# Recognizing a loop and a helix on a bacterial dTTP/UTP pyrophosphatase

A binder at this site on a bacterial dTTP/UTP pyrophosphatase faces a mixed surface. Nonpolar side chains lie among charged ones and exposed backbone groups, so a partner must cover the first while replacing the water around the rest.

The target sequence is: MMRLILASGSPRRVELLKTLADVFEVIPSDIEEVFNLDLPEIGDQVSDLAAQKALAVAQVQTDDCLVIGADTIVYLEQCVLGKPHHDSEAERMLKALSGQWHEVITGVALVRRHAGQFSQQLGHAVSRVKMRDITLAEITAYVQTKEPLDKAGAYAIQGGAGAFVEEIQGSYENIVGLPLDLLAKMLSADPA

The starting design, a 63-residue minibinder, is: MKISPKHIKKAVAFAKSKKGYFFRMWFELFPDLSAEELRELMRFVNSLSDEELEELEKKYENQ

A model of the two together, with the target as the first chain:
């Protein structure tokens, strides 16, 4: 059996992958995350970073494996909202998202190591999310939970920010961090 | 605070650079704007074509 490895430490991605695969390893990539801005499309930039994460893990293995990389961004007015460094940044992000549509884009990469050779598949999924108007008190209370500090765009839809969401178009699992329908198709297409 | 011609000039220059890619860089450049004002400035400038950005840059070049 070929080893399946998730190159992410995200508990949310681990739980999501369990719905598709019975057995896999979790080996976080721990690379400096740098987008290739020479790629003109945002989806290609995100899937490329997912590929960098998967490749970094695959390169240090000694046997055949299939490595899943993922990267998730929140995208508002053509800018990436990364993870906030501190509470005041989280508040600024949530205020900017309040009352607005934004995109959540997750890139997914499969990197196969077979007989010392590497090959890859790339994909990405886009979901659109509408936040209702969020009061300053609600933002303050949510930021105080510290949940925003390790989340793109300062929020987790499965967490306290679920109450802020007015409407979703596209995959919910993509917003959580791993587009399961896309990933299942990519795994099925992988020729071994 | 209302968006001024100086804000627009800085935003146009910033949008043409790769540094305008991340939201953090926008709010660091414009510490005087609210999150809502900054979002609206981003919406305006980032929706412009390269040609529109160059025309706007010419409009404000002596500001």
């Amino acid at each position: 059996m070929m080893r399946l490895i998730l190159a992410s430490g995200s508990p949310r991605r681990v739980e999501l992958l369990k719905t598709l695969a019975d057995v896999f390893e979790v080996i976080p990539s721990d690379i400096e995350e740098v987008f290739n801005l020479d790629l003109p499309e945002i989806g290609d930039q995100v899937s490329d970073l997912a590929a960098q994460k998967a490749l970094a893990v695959a390169q240090v293995q000694t046997d055949d494996c299939l490595v899943i990389g993922a990267d998730t961004i929140v995208y508002l007015e053509q800018c990436v909202l990364g993870k906030p460094h501190h509470d005041s940044e989280a508040e600024r992000m949530l205020k900017a998202l309040s009352g607005q549509w934004h995109e959540v884009i997750t890139g997914v990469a499969l990197v196969r190591r077979h007989a010392g050779q590497f090959s890859q598949q790339l994909g990405h999924a886009v979901s659109r999310v509408k936040m209702r108007d969020i009061t300053l008190a609600e933002i303050t209370a949510y930021v105080q939970t510290k949940e925003p500090l390790d989340k793109a765009g300062a929020y987790a839809i499965q967490g306290g920010a679920g109450a802020f969401v007015e409407e979703i178009q596209g995959s919910y699992e993509n917003i959580v961090g791993l587009p399961l329908d896309l990933l299942a198709k990519m795994l099925s297409a992988d020729p071994a | 605070m209302k968006i001024s011609p100086k804000h627009i000039k800085k935003a146009v220059a910033f949008a043409k650079s790769k540094k305008g890619y991340f939201f953090r860089m926008w709010f660091e450049l414009f510490p005087d704007l609210s999150a809502e004002e900054l979002r609206e400035l981003m919406r305006f400038v980032n929706s412009l074509s390269d040609e529109e950005l160059e025309e706007l840059e010419k409009k404000y070049e002596n500001q």

Every structure here and every verdict on binding comes from computation, not measurement. Each round mutates the working design, the best so far, and is compared with it.

## Around the target's V80 loop

Round 1 changes F to Y at position 22, a binder loop residue against target F35 and V80, and R to Q at position 43, which in the third helix forms a salt bridge with target E77 and a hydrogen bond to Q100. Predicted binding is much weaker. No reliable pose emerges, and either the added hydroxyl or the lost charge could be responsible.

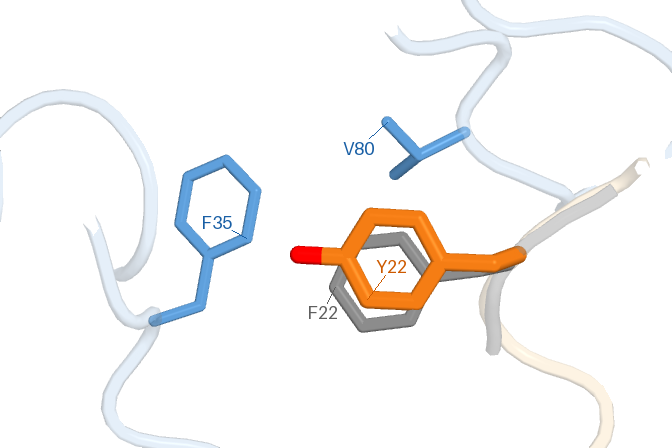
F to Y at position 22 beside target F35 and V80, with the old side chain gray, the new one orange and target residues blue. Only one of the repeated predictions is pictured each time, with dashes for its possible hydrogen bonds; the text follows the consensus of the predictions, so the two can differ.

Round 2 pairs F to Q at position 23 with A to P at position 35. In the second helix, binder F23 shares a backbone hydrogen bond with target V80 and lies against L81, M93 and A96; in the third, A35 touches target R92, K95 and A96. The predicted effect is strongly negative. The binder cannot be placed with confidence, perhaps because glutamine covers nonpolar surface poorly or proline disturbs the helix.

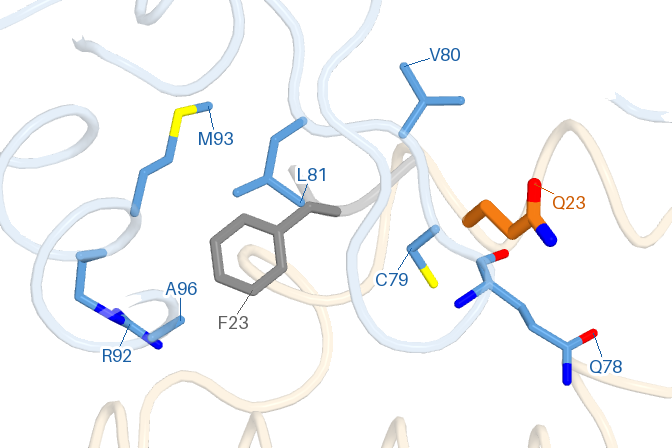
F to Q at position 23, laid onto the earlier pose, near target V80, L81, M93 and A96.

Round 3 brings Y to K at position 21 and A to G at position 35. The loop tyrosine touches target F35, L37, I42, Q45 and V80, hydrogen bonding to the last two, while the alanine rests on the target helix. The pair is predicted to stabilize the complex and enters the working design. K21 keeps both hydrogen bonds and the packing against L37 and V80, whereas G35 only grazes the target. Binder F27 now reaches target H86 and S88, and the backbone of binder F30 bonds to target R92. The binder may be settling differently, but neither mutation can be credited alone.

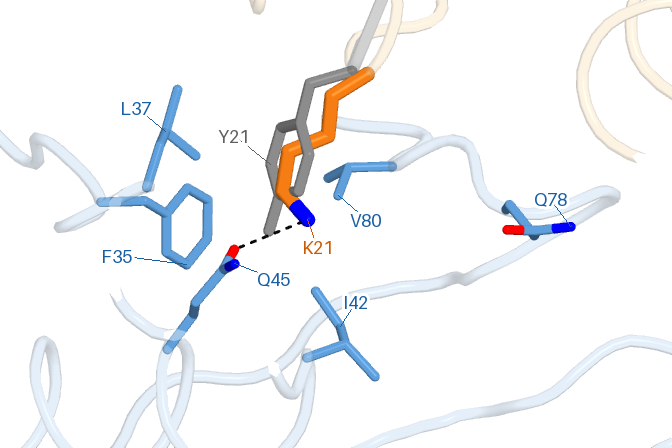
Y to K at position 21 with target F35, L37, I42, Q45 and V80.

## The binder's second and third helices

Round 4 makes R to K at position 24 and P to A at position 31. The arginine hydrogen bonds to target H85 and the K83 backbone and pairs with E89; the loop proline merely brushes target R92. The modelled interaction gets much weaker. K24 holds only H85, A31 remains peripheral, and binder F23 loses target R92 and M93. That loosened packing or a more flexible loop may matter, but the cause is unresolved.

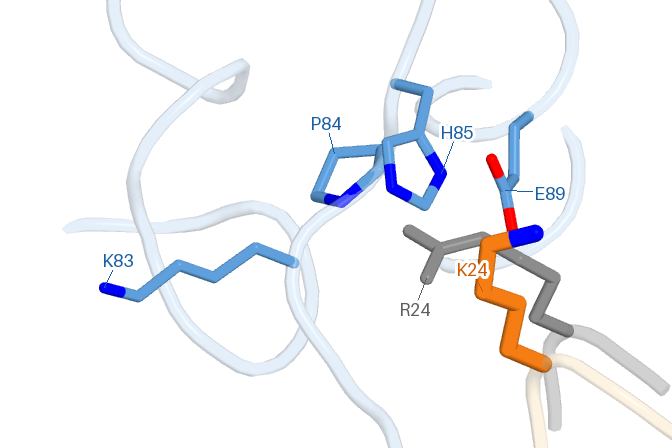
R to K at position 24 with target K83, H85 and E89.

In round 5, F to W at position 27 enlarges a second-helix ring lying against target H86, S88, E89 and R92. Predicted binding is weaker. Tryptophan gains a hydrogen bond to E89, but the backbones of binder F30 and L33 lose theirs to R92, suggesting that its bulk interferes there.

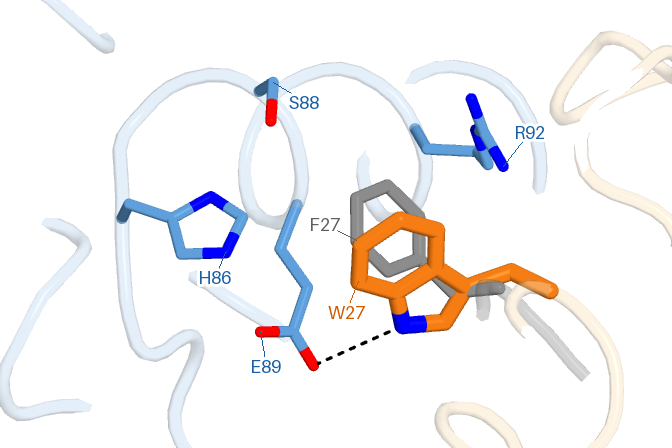
F to W at position 27 with target H86, S88, E89 and R92.

Round 6 changes M to R at position 42, where the third helix meets target E77 and C79. This is predicted to destabilize the complex greatly. No dependable pose remains. Despite the nearby glutamate, the position probably needs nonpolar packing more than a charge.

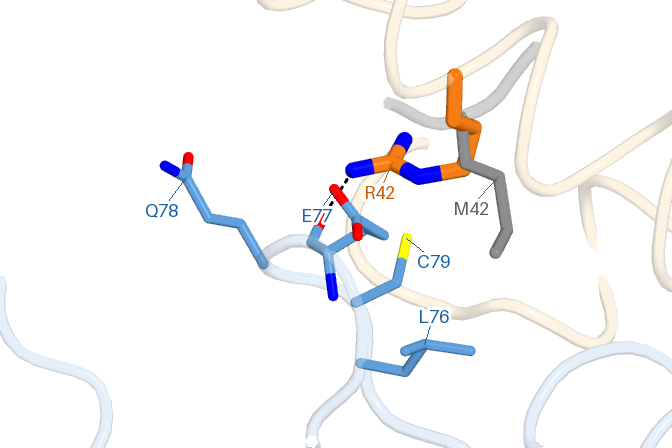
M to R at position 42 with target E77 and C79.

Round 7 exchanges basic residues: K to R at position 21, which contacts target L37, Q45 and V80, and R to K at position 43, the partner of target E77 and Q100. Predicted binding is about the same. R21 retains just the backbone bond to V80, and K43 just the packing against E77, so the lost contacts appear dispensable.

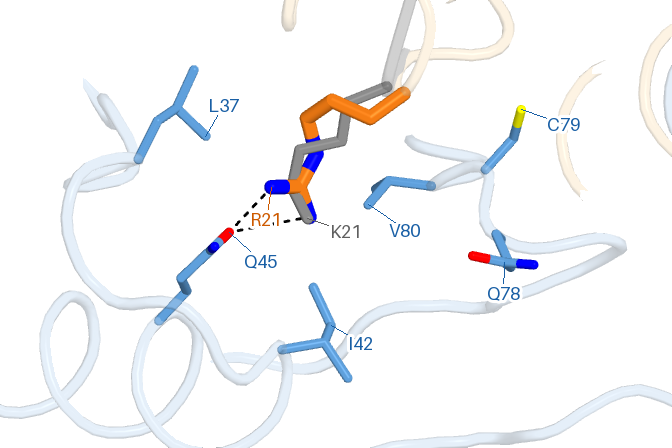
K to R at position 21 with target L37, Q45 and V80.

In round 8, E to A at position 36 shortens a third-helix side chain that touches target K95. The predicted effect is neutral. Alanine still reaches K95, and the acid apparently adds little.

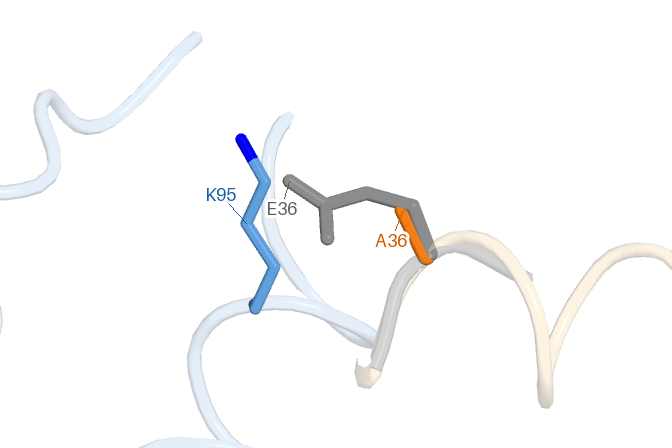
E to A at position 36 beside target K95.

Round 9 makes R to M at position 43, again at target E77 and Q100. The modelled interaction gets weaker. Methionine packs against E77 without either polar bond, and binder F22 and F27 lose some contacts. Lysine also lacks those bonds yet is tolerated in round 7, so positive charge near E77 may matter more than a particular geometry.

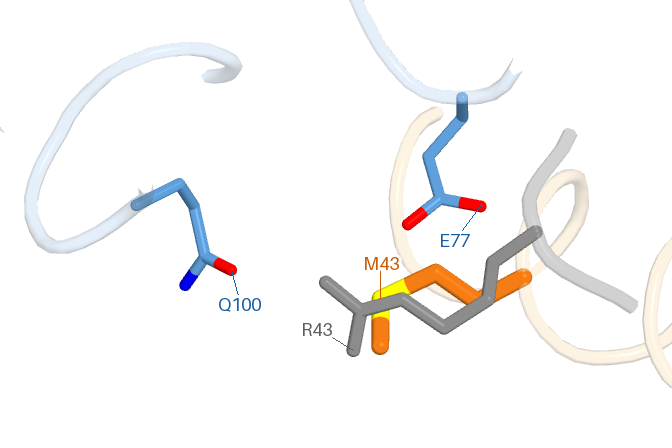
R to M at position 43 with target E77 and Q100.

Round 10 changes F to M at position 27, replacing the ring against target H86, S88, E89 and R92. The predicted effect is positive, and M27 joins the working design. It touches only E89 and R92, but its backbone now accepts a hydrogen bond from R92, and binder F23 regains contact with target A96. A slender, flexible side chain plausibly lets R92 approach the binder's backbone.

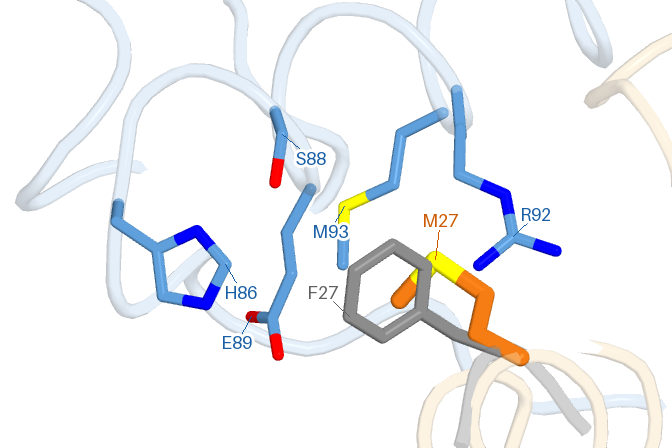
F to M at position 27 with target H86, S88, E89 and R92.

## The rim and center of the interface

Round 11 combines E to K at position 28, in the second helix, with V to I at position 45, in the third; neither old residue has a lasting target contact. The modelled interaction is essentially unchanged. The replacements also stay clear of the target, which probably explains this, although binder W26 loses target C79.

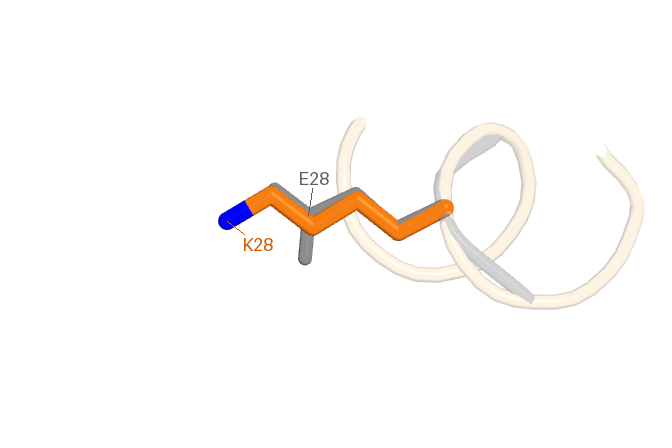
E to K at position 28, with no target residue close enough to draw.

In round 12, R to L at position 24 replaces the partner of target K83, H85 and E89. Predicted binding stays about level. Leucine packs against H85, E89 and M93, and binder M27 also reaches M93. Nonpolar contact may offset the lost polar bonds, whose loss alone therefore seems unlikely to explain round 4.

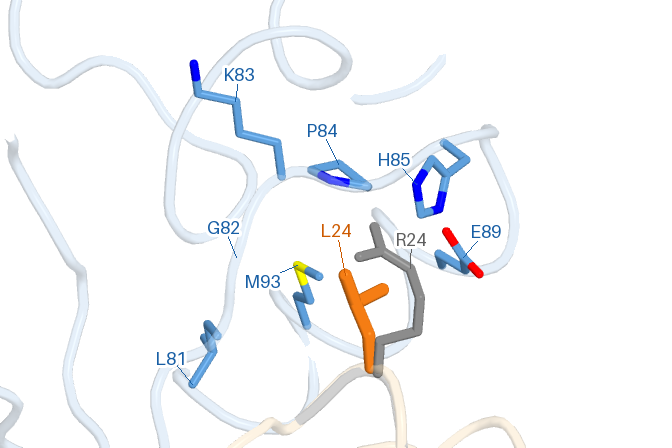
R to L at position 24 with target K83, H85, E89 and M93.

Round 13 isolates R to K at position 43, opposite target E77 and Q100. The predicted effect is negligible. Lysine keeps only the packing against E77, again consistent with a general preference for positive charge.

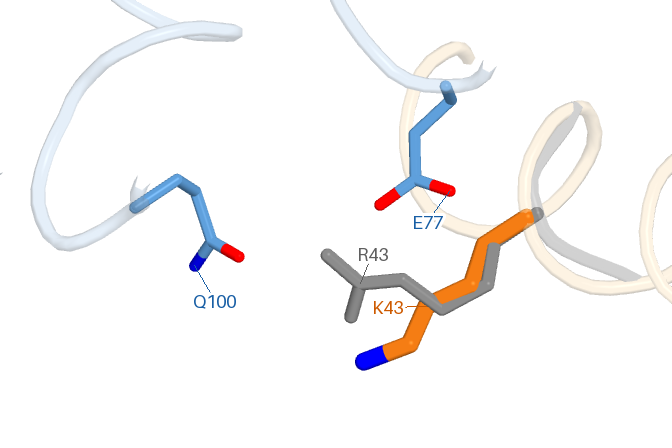
R to K at position 43 with target E77 and Q100.

Round 14 makes V to I at position 45 alone, where valine has no steady partner on the target. The complex is predicted to be about as stable. Isoleucine finds no partner either.

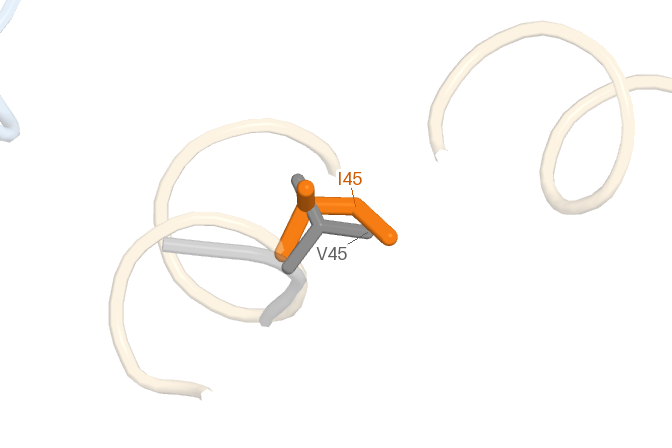
V to I at position 45, with no target residue within drawing range.

Round 15 joins M to W at position 27, which contacts target E89 and R92, with L to Y at position 38, which only skims R92. Predicted binding is far weaker. The pose shifts: W27 adds target M93 but loses the backbone bond to R92, and Y38 meets target C79. Binder K21 loses its bond to target V80, and binder F23 leaves L81 and M93. Crowding is plausible, though the two rings' contributions cannot be separated.

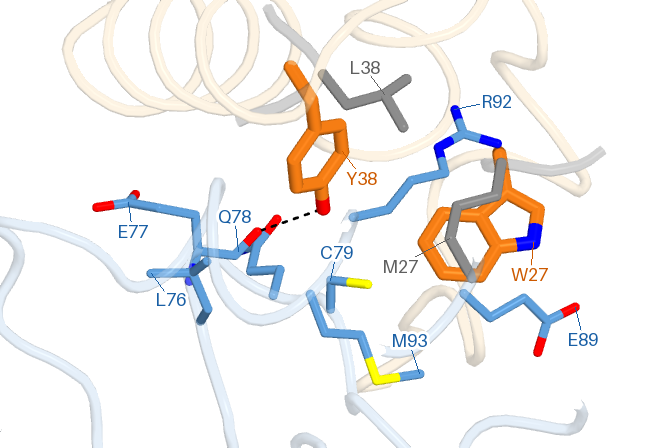
M to W at position 27 and L to Y at position 38 with target C79, E89, R92 and M93.

Round 16 makes F to E at position 23, against target V80, L81, M93 and A96, and L to M at position 33, whose loop backbone bonds to target R92. The pair is predicted to destabilize the complex severely. Both backbone bonds persist, and E23 still touches L81, but M93 and A96 are lost. A carboxylate in this nonpolar patch is the likelier cause, though it is not tested alone.

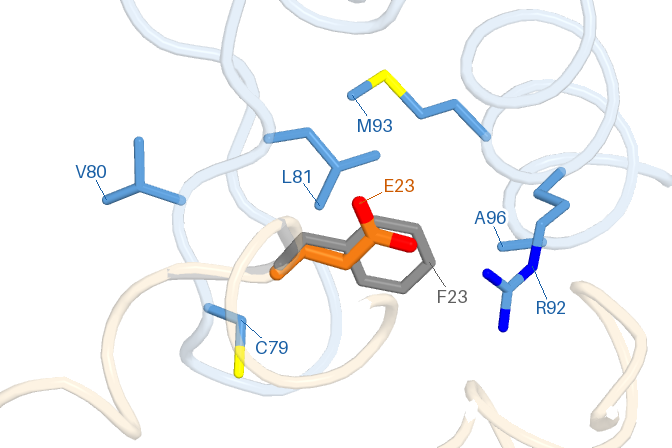
F to E at position 23 with target V80, L81, M93 and A96.

Round 17 changes two loop residues: K to R at position 18, which touches target L37, and F to I at position 30, whose backbone bonds to target R92. The modelled interaction hardly changes. Both contacts survive, and R18 adds a salt bridge with target D38, perhaps too exposed to water to contribute much.

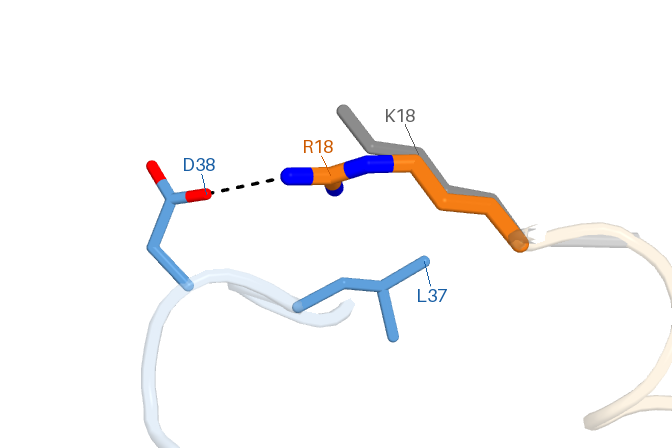
K to R at position 18 with target L37 and D38.

## The interface as a whole

The best design comes from round 10 and carries K21, M27 and G35. Its modelled interface is confident, and its predicted binding is much stronger than that of the start.

Its sequence is: MKISPKHIKKAVAFAKSKKGKFFRMWMELFPDLSGEELRELMRFVNSLSDEELEELEKKYENQ

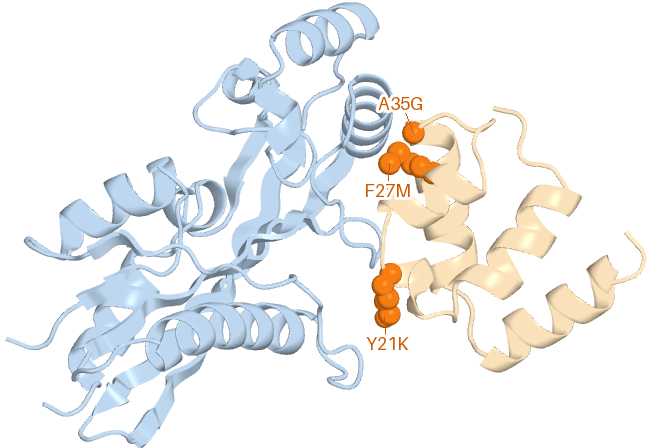
The final complex, with the target pale blue, the binder pale orange and side chains that differ from the start as orange spheres.

The predictions favor backbone hydrogen bonds from binder positions 21 and 23 to target V80, and from positions 27, 30 and 33 to target R92. Around these they favor nonpolar packing: F23 against target L81, M93 and A96, M42 against target E77 and C79, and a flexible methionine at position 27. Position 43 is best kept basic near target E77, while position 24 accepts arginine or leucine. K21 and G35 are supported only as a pair. Binder F22 and R39 also contact the target, but neither is varied alone.

The predictions argue against tryptophan at position 27, arginine at 42 and methionine at 43 and, less certainly, against polar residues at 23. The substitutions tried at positions 18, 28, 30, 36 and 45 make little predicted difference.